# Swapping side chains in a minibinder for a family 2 GPCR protein

The target is a G-protein coupled receptors family 2 profile 1 domain-containing protein from the fish group Percomorphaceae; the sequence used may be just one domain. Its site combines helical surfaces with loops bearing aromatic and charged side chains.

Target sequence: MSLQCAMASGKVLEETYLKWVQYKDDCVRMIENEPLPQGLFCNRTFDRYACWPDTPAGSMVNISCPFYLPWYDKVSQGAVRRLCGSDGLWERGDNGQVWRDMTQCEEEEVTKLHCTRNYIHANLFLSLILRAVSVIIKDTMLDATGEEKS

The starting binder has 71 residues and three helices: DDDDDEEAMIMTIMTIIMALALYLIKHGDGEDADEKLEKLYNLAQKLMKGDFDEKDFEELFKIIKDILASQ

Backbone model:
Amino acid sequence: MSLQCAMASGKVLEETYLKWVQYKDDCVRMIENEPLPQGLFCNRTFDRYACWPDTPAGSMVNISCPFYLPWYDKVSQGAVRRLCGSDGLWERGDNGQVWRDMTQCEEEEVTKLHCTRNYIHANLFLSLILRAVSVIIKDTMLDATGEEKS
Amino acid sequence: DDDDDEEAMIMTIMTIIMALALYLIKHGDGEDADEKLEKLYNLAQKLMKGDFDEKDFEELFKIIKDILASQ
């Protein structure tokens, strides 16, 4: 019934991970090889999601949506953005993390039809918690049986 | 039916693995996230091959616990 969905999800994960590794390696090479700019800049960095170039202070930078995204074909014209402050530091949001706008790179609701995508946008923590509790109970019972410790 | 239960379990595990991987890409921090991503990839490969056993399930659970604890 759902085995074909599980196999498709595994292929999507494999493609996503391998592309992500390529994206990361390309970014690391850029970071290591590009000459240091003159003036006040926010420093180049890889934040695991996107590759950010040296960006002049007081400017916004736009980066194409990462090509490793499973829905990249739907967002290939979109951008993720950061703001470089006038002090040469990446601007932070209210949560204290560097602010970035990923909204143009997110999967649209209308495209959430496949088993993998439906789970990604569902209340995932609730499902994970229920399954994790089941694993904890099973694991604890195995430990108790195997732990006839002295 | 036993076959339907097994297929549902496999789909659930793969969905969890995929969701965790995308979460770590978007929100993961440090070398721990990179290590967890590689482990999730290997778990998915084992699941696709039918090689997923109790030890693999324990490893997946450990990754989930670590992620939940870091929130």
């Amino acid at each position: 019934m759902s085995l074909q969905c599980a196999m498709a999800s595994g292929k999507v994960l494999e493609e996503t991970y391998l592309k992500w590794v390529q994206y990361k390696d390309d970014c690391v090479r850029m970071i290591e090889n590009e000459p240091l700019p003159q003036g006040l800049f926010c420093n180049r960095t890889f934040d695991r999601y996107a590759c950010w170039p040296d960006t002049p202070a007081g400017s916004m930078v736009n980066i194409s949506c990462p090509f490793y995204l499973p829905w990249y074909d739907k967002v290939s014209q979109g951008a993720v953005r950061r703001l470089c402050g006038s002090d040469g530091l990446w601007e932070r949001g209210d949560n204290g993390q560097v602010w970035r706008d990923m909204t143009q790179c997110e999967e649209e609701e209308v495209t959430k039809l496949h088993c993998t995508r439906n789970y990604i946008h569902a209340n995932l923590f609730l499902s994970l918690i229920l399954r994790a509790v089941s694993v904890i109970i099973k694991d604890t019972m195995l430990d108790a049986t195997g732990e006839e410790k002295s | 039916d036993d076959d339907d239960d097994e297929e549902a379990m496999i789909m659930t595990i793969m969905t969890i693995i995929m969701a965790l991987a995308l979460y770590l890409i978007k929100h993961g921090d440090g070398e721990d996230a990179d290590e967890k991503l590689e482990k999730l990839y290997n778990l998915a490969q084992k699941l696709m091959k039918g090689d997923f056993d109790e030890k693999d399930f324990e490893e997946l659970f450990k990754i989930i616990k670590d992620i939940l604890a870091s929130q």

Every structure and binding verdict here comes from computation, and none from experiment. Each mutant is made from, and compared with, the template, meaning the best design so far.

## 1. L68K

What does a lysine near the end of binder helix 3 do?

L68K is predicted to diminish binding. Binder L68 has no consistent target contact, and the mutant cannot be placed reliably, so contacts leave the result unexplained.

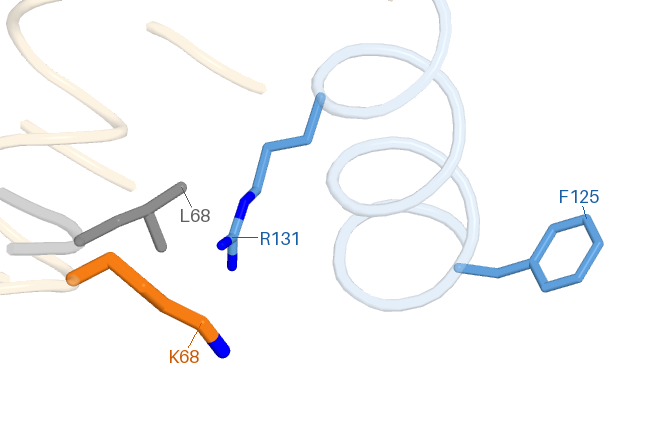
L68K, with the old side chain gray, the new one orange, and target F125 and R131 blue. These views use one predicted model apiece and draw its polar contacts as dashes; a bond that most other predictions lack is treated as absent in the text.

## 2. I25L and E38Y

How do I25L in helix 1 and E38Y in helix 2 fare together?

The calculation strongly disfavors them. In the template, binder I25 nestles against target W20, Y49 and Y68, while binder E38 grazes target Y17. The mutant has no dependable pose. The aromatic cluster may prefer isoleucine's shape, but either swap could be responsible.

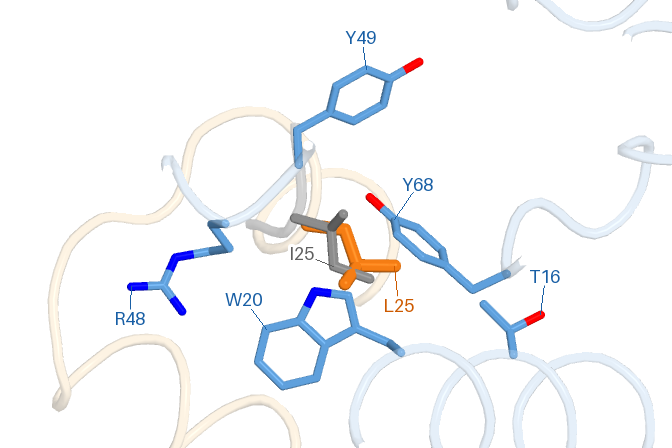
I25L among target W20, Y49 and Y68.

## 3. L37E

What if helix 2 carries glutamate at position 37?

L37E is predicted to be very damaging. Binder L37 rests on target W20, and the mutant's placement is uncertain. A carboxylate probably pays heavily for shedding water where leucine covers an indole ring.

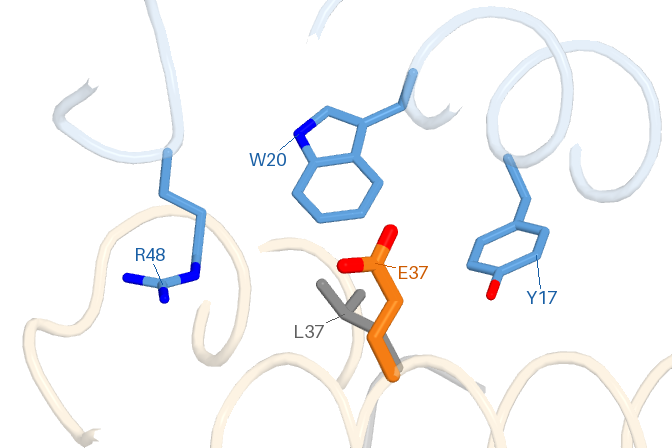
L37E, overlaid on the earlier design's pose, with target Y17, W20 and R48.

## 4. F61M

What follows from trading a helix 3 ring for flexible methionine?

F61M is predicted to boost binding, and the mutant becomes the template. Binder F61 touches target A132 and I136, whereas M61 has no stable partner in this model. Meanwhile, binder M18 gains contact with target V12, so the benefit may be indirect, through better seating of helix 1.

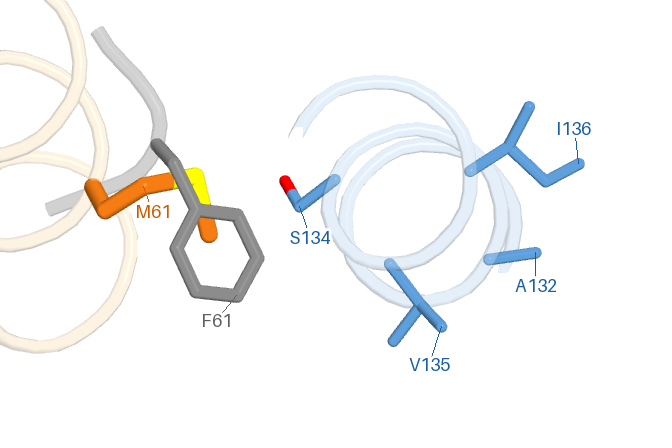
F61M with target A132, V135 and I136.

## 5. M14Q

How does polar glutamine compare with methionine at position 14 of helix 1?

The calculation favors M14Q, which is carried forward. Binder M14 lies against target S9 and G10; Q14 only brushes these and target A6. The binder shifts, its M18 reaching target P70 and its M48 leaving target M7. The gain may owe more to this repositioning than to glutamine's own contacts.

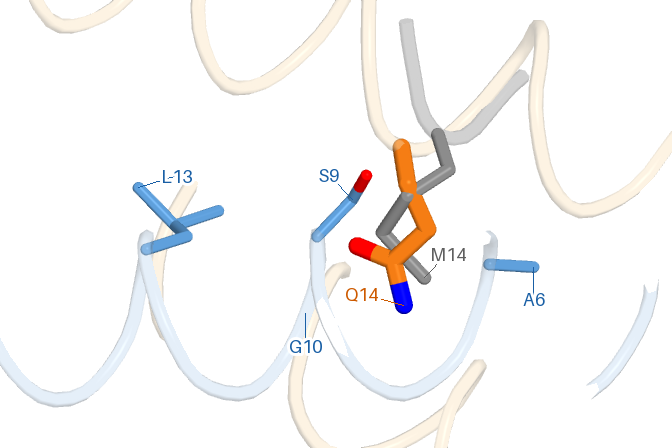
M14Q beside target A6, S9 and G10.

## 6. T15E

What does glutamate do one position further along?

The predicted effect of T15E is negative. Binder T15 hardly meets target H121, while E15 presses against target A8 and H121. Partly burying a charge may cost more than the added contact repays.

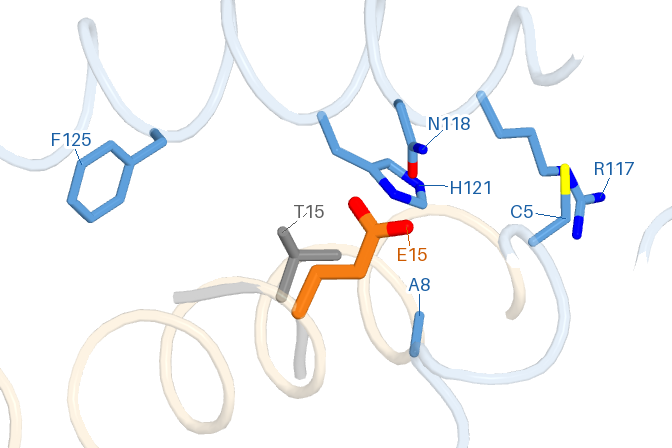
T15E near target A8 and H121.

## 7. Q14I and K26D

What happens when helix 1 takes both Q14I and K26D?

The pair is predicted to diminish binding sharply. In the template, binder Q14 skims target A6, S9 and G10, while binder K26 leans on target Y49 and has a backbone hydrogen bond to target R100. No trustworthy pose emerges for the mutant. Short, acidic aspartate may be a poor substitute for lysine's long stem against the ring, though its effect cannot be separated from that of Q14I.

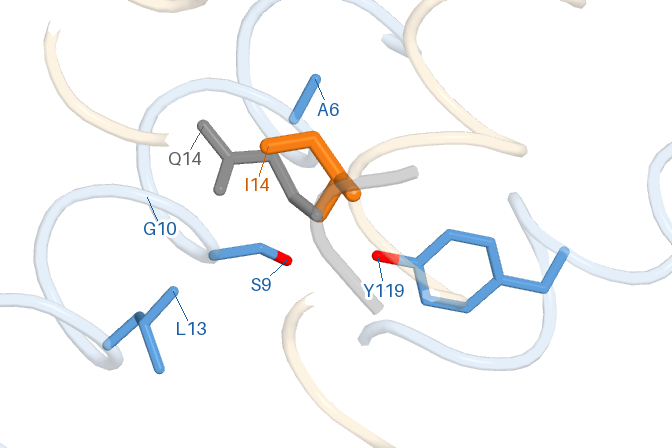
Q14I with target A6, S9 and G10.

## 8. D34E and A44S

How does the design respond to D34E and A44S, both in helix 2?

They are predicted to be highly advantageous, and both enter the template. Binder D34 forms salt bridges with target K24 and R48. The longer E34 keeps the K24 bridge and lies against target W20 and R48. Binder S44 touches target L13, as alanine does.

Elsewhere, binder M18 leaves target P70, and target R48 loses its backbone hydrogen bond with binder G30 and its contact with binder A33. Glutamate's extra methylene plausibly lets it combine packing with charge pairing, but neither swap is tested alone.

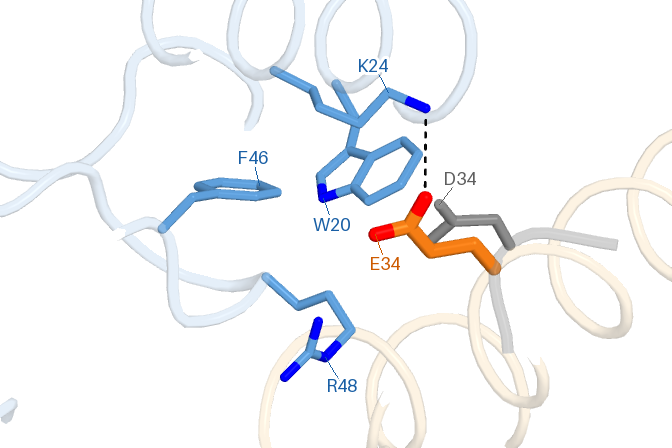
D34E among target W20, K24 and R48.

## 9. S44K

What if position 44 holds lysine instead?

S44K has a strongly negative predicted effect. Binder S44 sits against target L13, and the lysine mutant finds no convincing placement. A long, charged side chain probably fits badly so close to a hydrophobic residue.

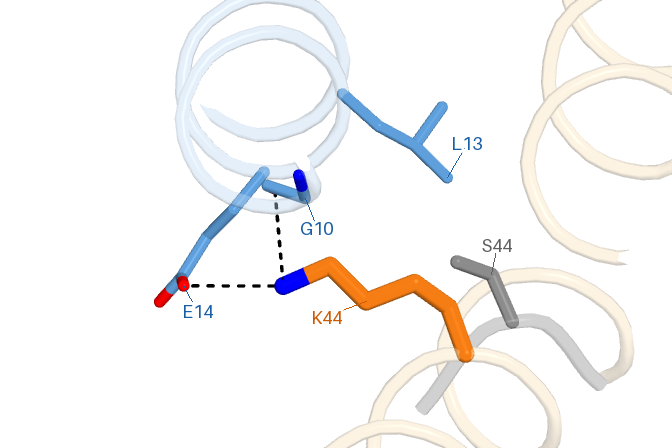
S44K beside target G10, L13 and E14.

## 10. T12W

What does bulky tryptophan do at position 12 of helix 1?

T12W is predicted to be tolerated, with no clear gain, so the template stands. Binder T12 lightly touches target A122, F125 and L126. W12 spreads over target N118, H121, A122 and F125, and binder I16 also picks up that phenylalanine. More contact need not improve predicted binding.

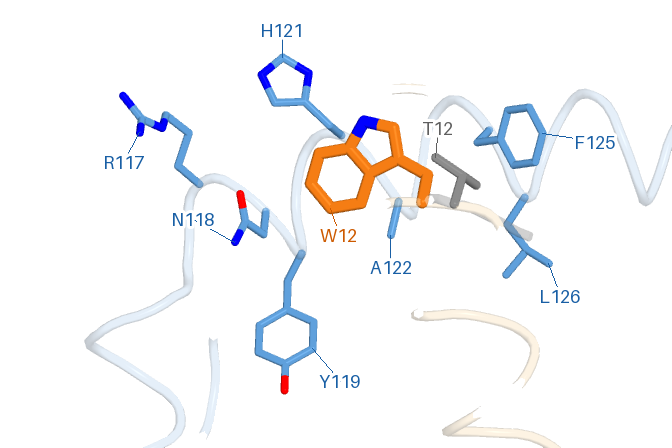
T12W with target N118, H121, A122 and F125.

## 11. L22N

How does asparagine compare with leucine at position 22 of helix 1?

L22N is heavily disfavored by the calculation. Binder L22 packs against target W71, while N22 makes no lasting contact. The pose shifts: binder I10 and M48 reach target L3 and A6 respectively, binder Q14 hydrogen-bonds to target S9, and binder M18 loses target T16. The new contacts apparently cannot replace hydrophobic cover for the tryptophan.

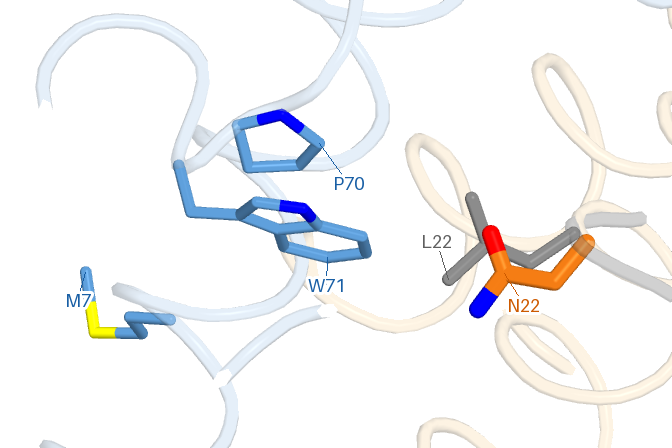
L22N near target P70 and W71.

## 12. E38I

What comes of making position 38 in helix 2 hydrophobic?

E38I is predicted to be damaging. Either side chain only grazes target Y17, and binder M18 loses target V12. Isoleucine may simply replace a well-solvated, helix-friendly residue without gaining burial.

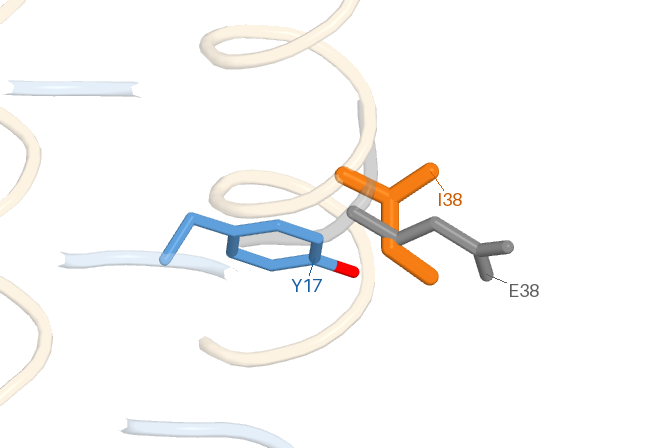
E38I beside target Y17.

## 13. H27L

What does leucine do at the end of helix 1?

The calculation disfavors H27L. Binder H27 brushes target R100, while L27 brushes target Q97. Binder G30 regains its backbone hydrogen bond to target R48, but binder E34 stops packing against that arginine and binder M18 loses target V12. These losses may outweigh the recovered bond.

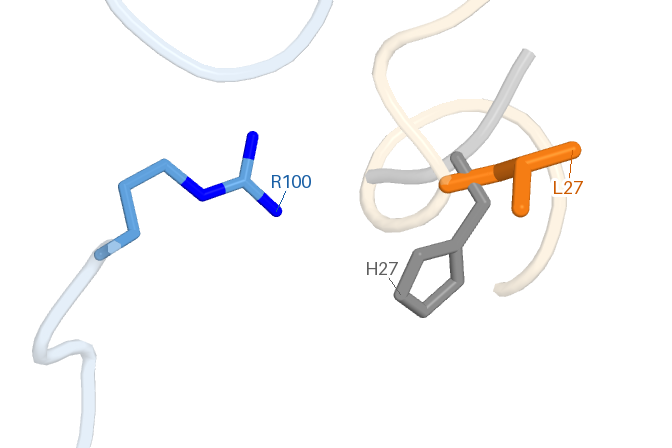
H27L with target R100.

## 14. A19G

What happens when position 19 in helix 1 goes without its methyl group?

A19G leaves predicted binding about the same and is not kept. Neither residue touches the target consistently, which fits the neutral result.

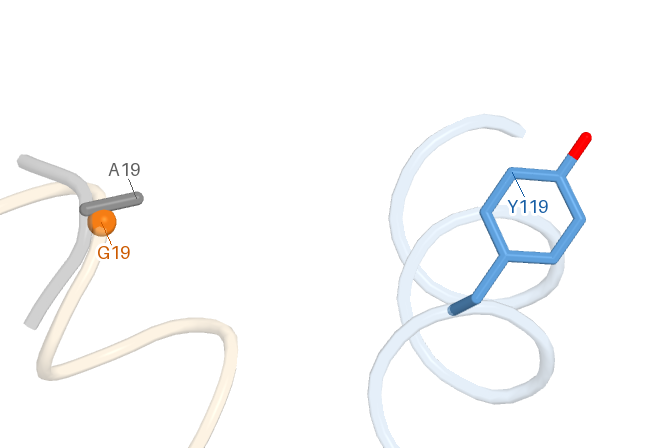
A19G with target Y119.

## 15. K26A and Q45E

How do K26A in helix 1 and Q45E in helix 2 act together?

They are predicted to diminish binding greatly. Binder A26 retains the backbone hydrogen bond to target R100 but lacks lysine's contact with target Y49. Binder Q45 skims target E14, whereas E45 has no regular partner. Lost packing, repulsion between the glutamates, or both could be to blame.

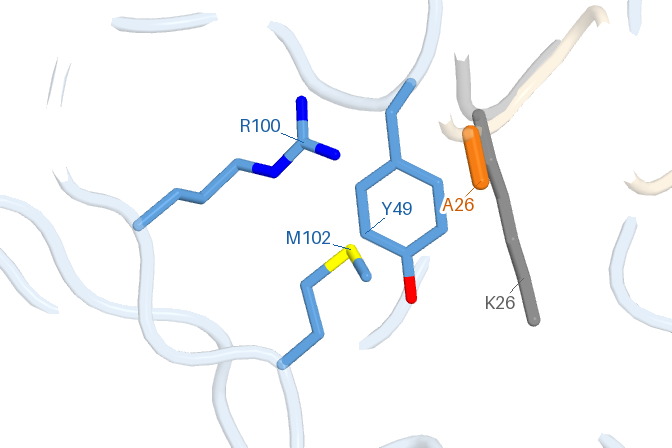
K26A among target Y49, R100 and M102.

## 16. I16L

What does moving a side-chain branch do at position 16 of helix 1?

The predicted effect of I16L is about neutral, and the template keeps isoleucine. The pose shifts, and the residue's contact passes from target L126 to F125, apparently an even exchange of hydrophobic partners.

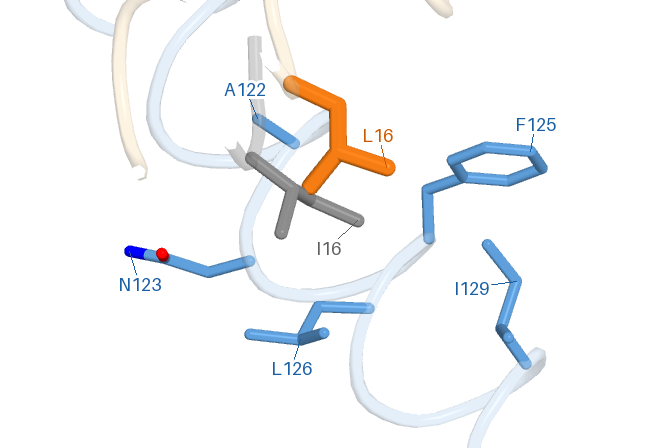
I16L beside target F125 and L126.

## 17. S44T

How does threonine compare with serine at position 44 of helix 2?

S44T is predicted to diminish binding, so serine stays. T44 keeps the contact with target L13 and adds target G10. The binder shifts, bringing its L37 onto target Y17 and its Y41 onto target L18. Together with the lysine result, this suggests that even an extra methyl disturbs a close fit.

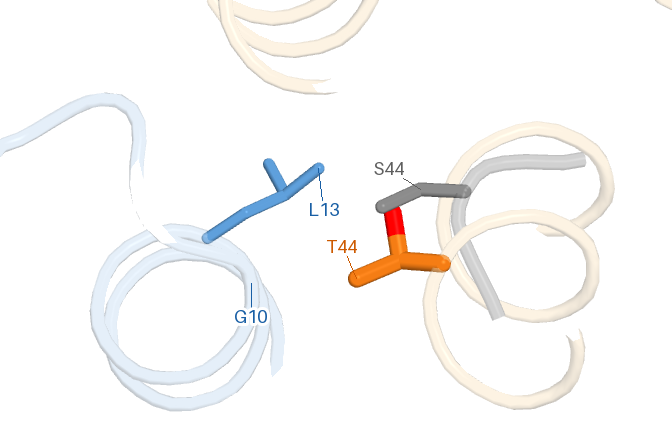
S44T with target G10 and L13.

## What this target wants from a binder

The best design carries F61M, M14Q, D34E and A44S. The calculation strongly favors it over the start, and its interface is predicted with confidence.

Final sequence: DDDDDEEAMIMTIQTIIMALALYLIKHGDGEDAEEKLEKLYNLSQKLMKGDFDEKDFEELMKIIKDILASQ

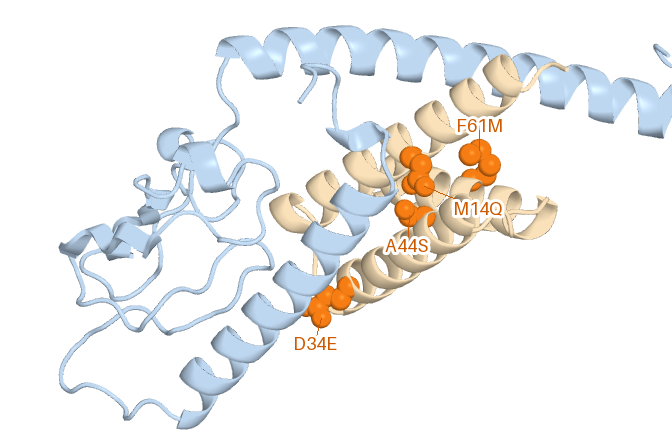
The final complex, with the target pale blue, the binder pale orange, and side chains that differ from the start as orange spheres.

The predictions favor aliphatic side chains against the target's aromatic rings: binder L22 on target W71, binder L37 on target W20, and binder I25 among target W20, Y49 and Y68. Binder M18, covering target M7, V12, L13 and T16, and binder Y41, against target E14 and Y17, extend this surface, although neither is varied.

Long charged residues appear useful where their stems can also pack, as with binder K26 on target Y49 and binder E34, which lies on target W20 and R48 while pairing with target K24. Binder position 44 seems to need a small residue opposite target L13. Glutamine is favored over methionine at binder position 14, and methionine over phenylalanine at 61; in the final model they touch target A8 and L130 respectively.

The predictions argue against polar replacements at binder positions 22 and 37, bulk at 44, new charges at 15 and 68, and the hydrophobic swaps tried at 27 and 38. Shortening binder K26 also looks risky, though that evidence comes only from paired swaps.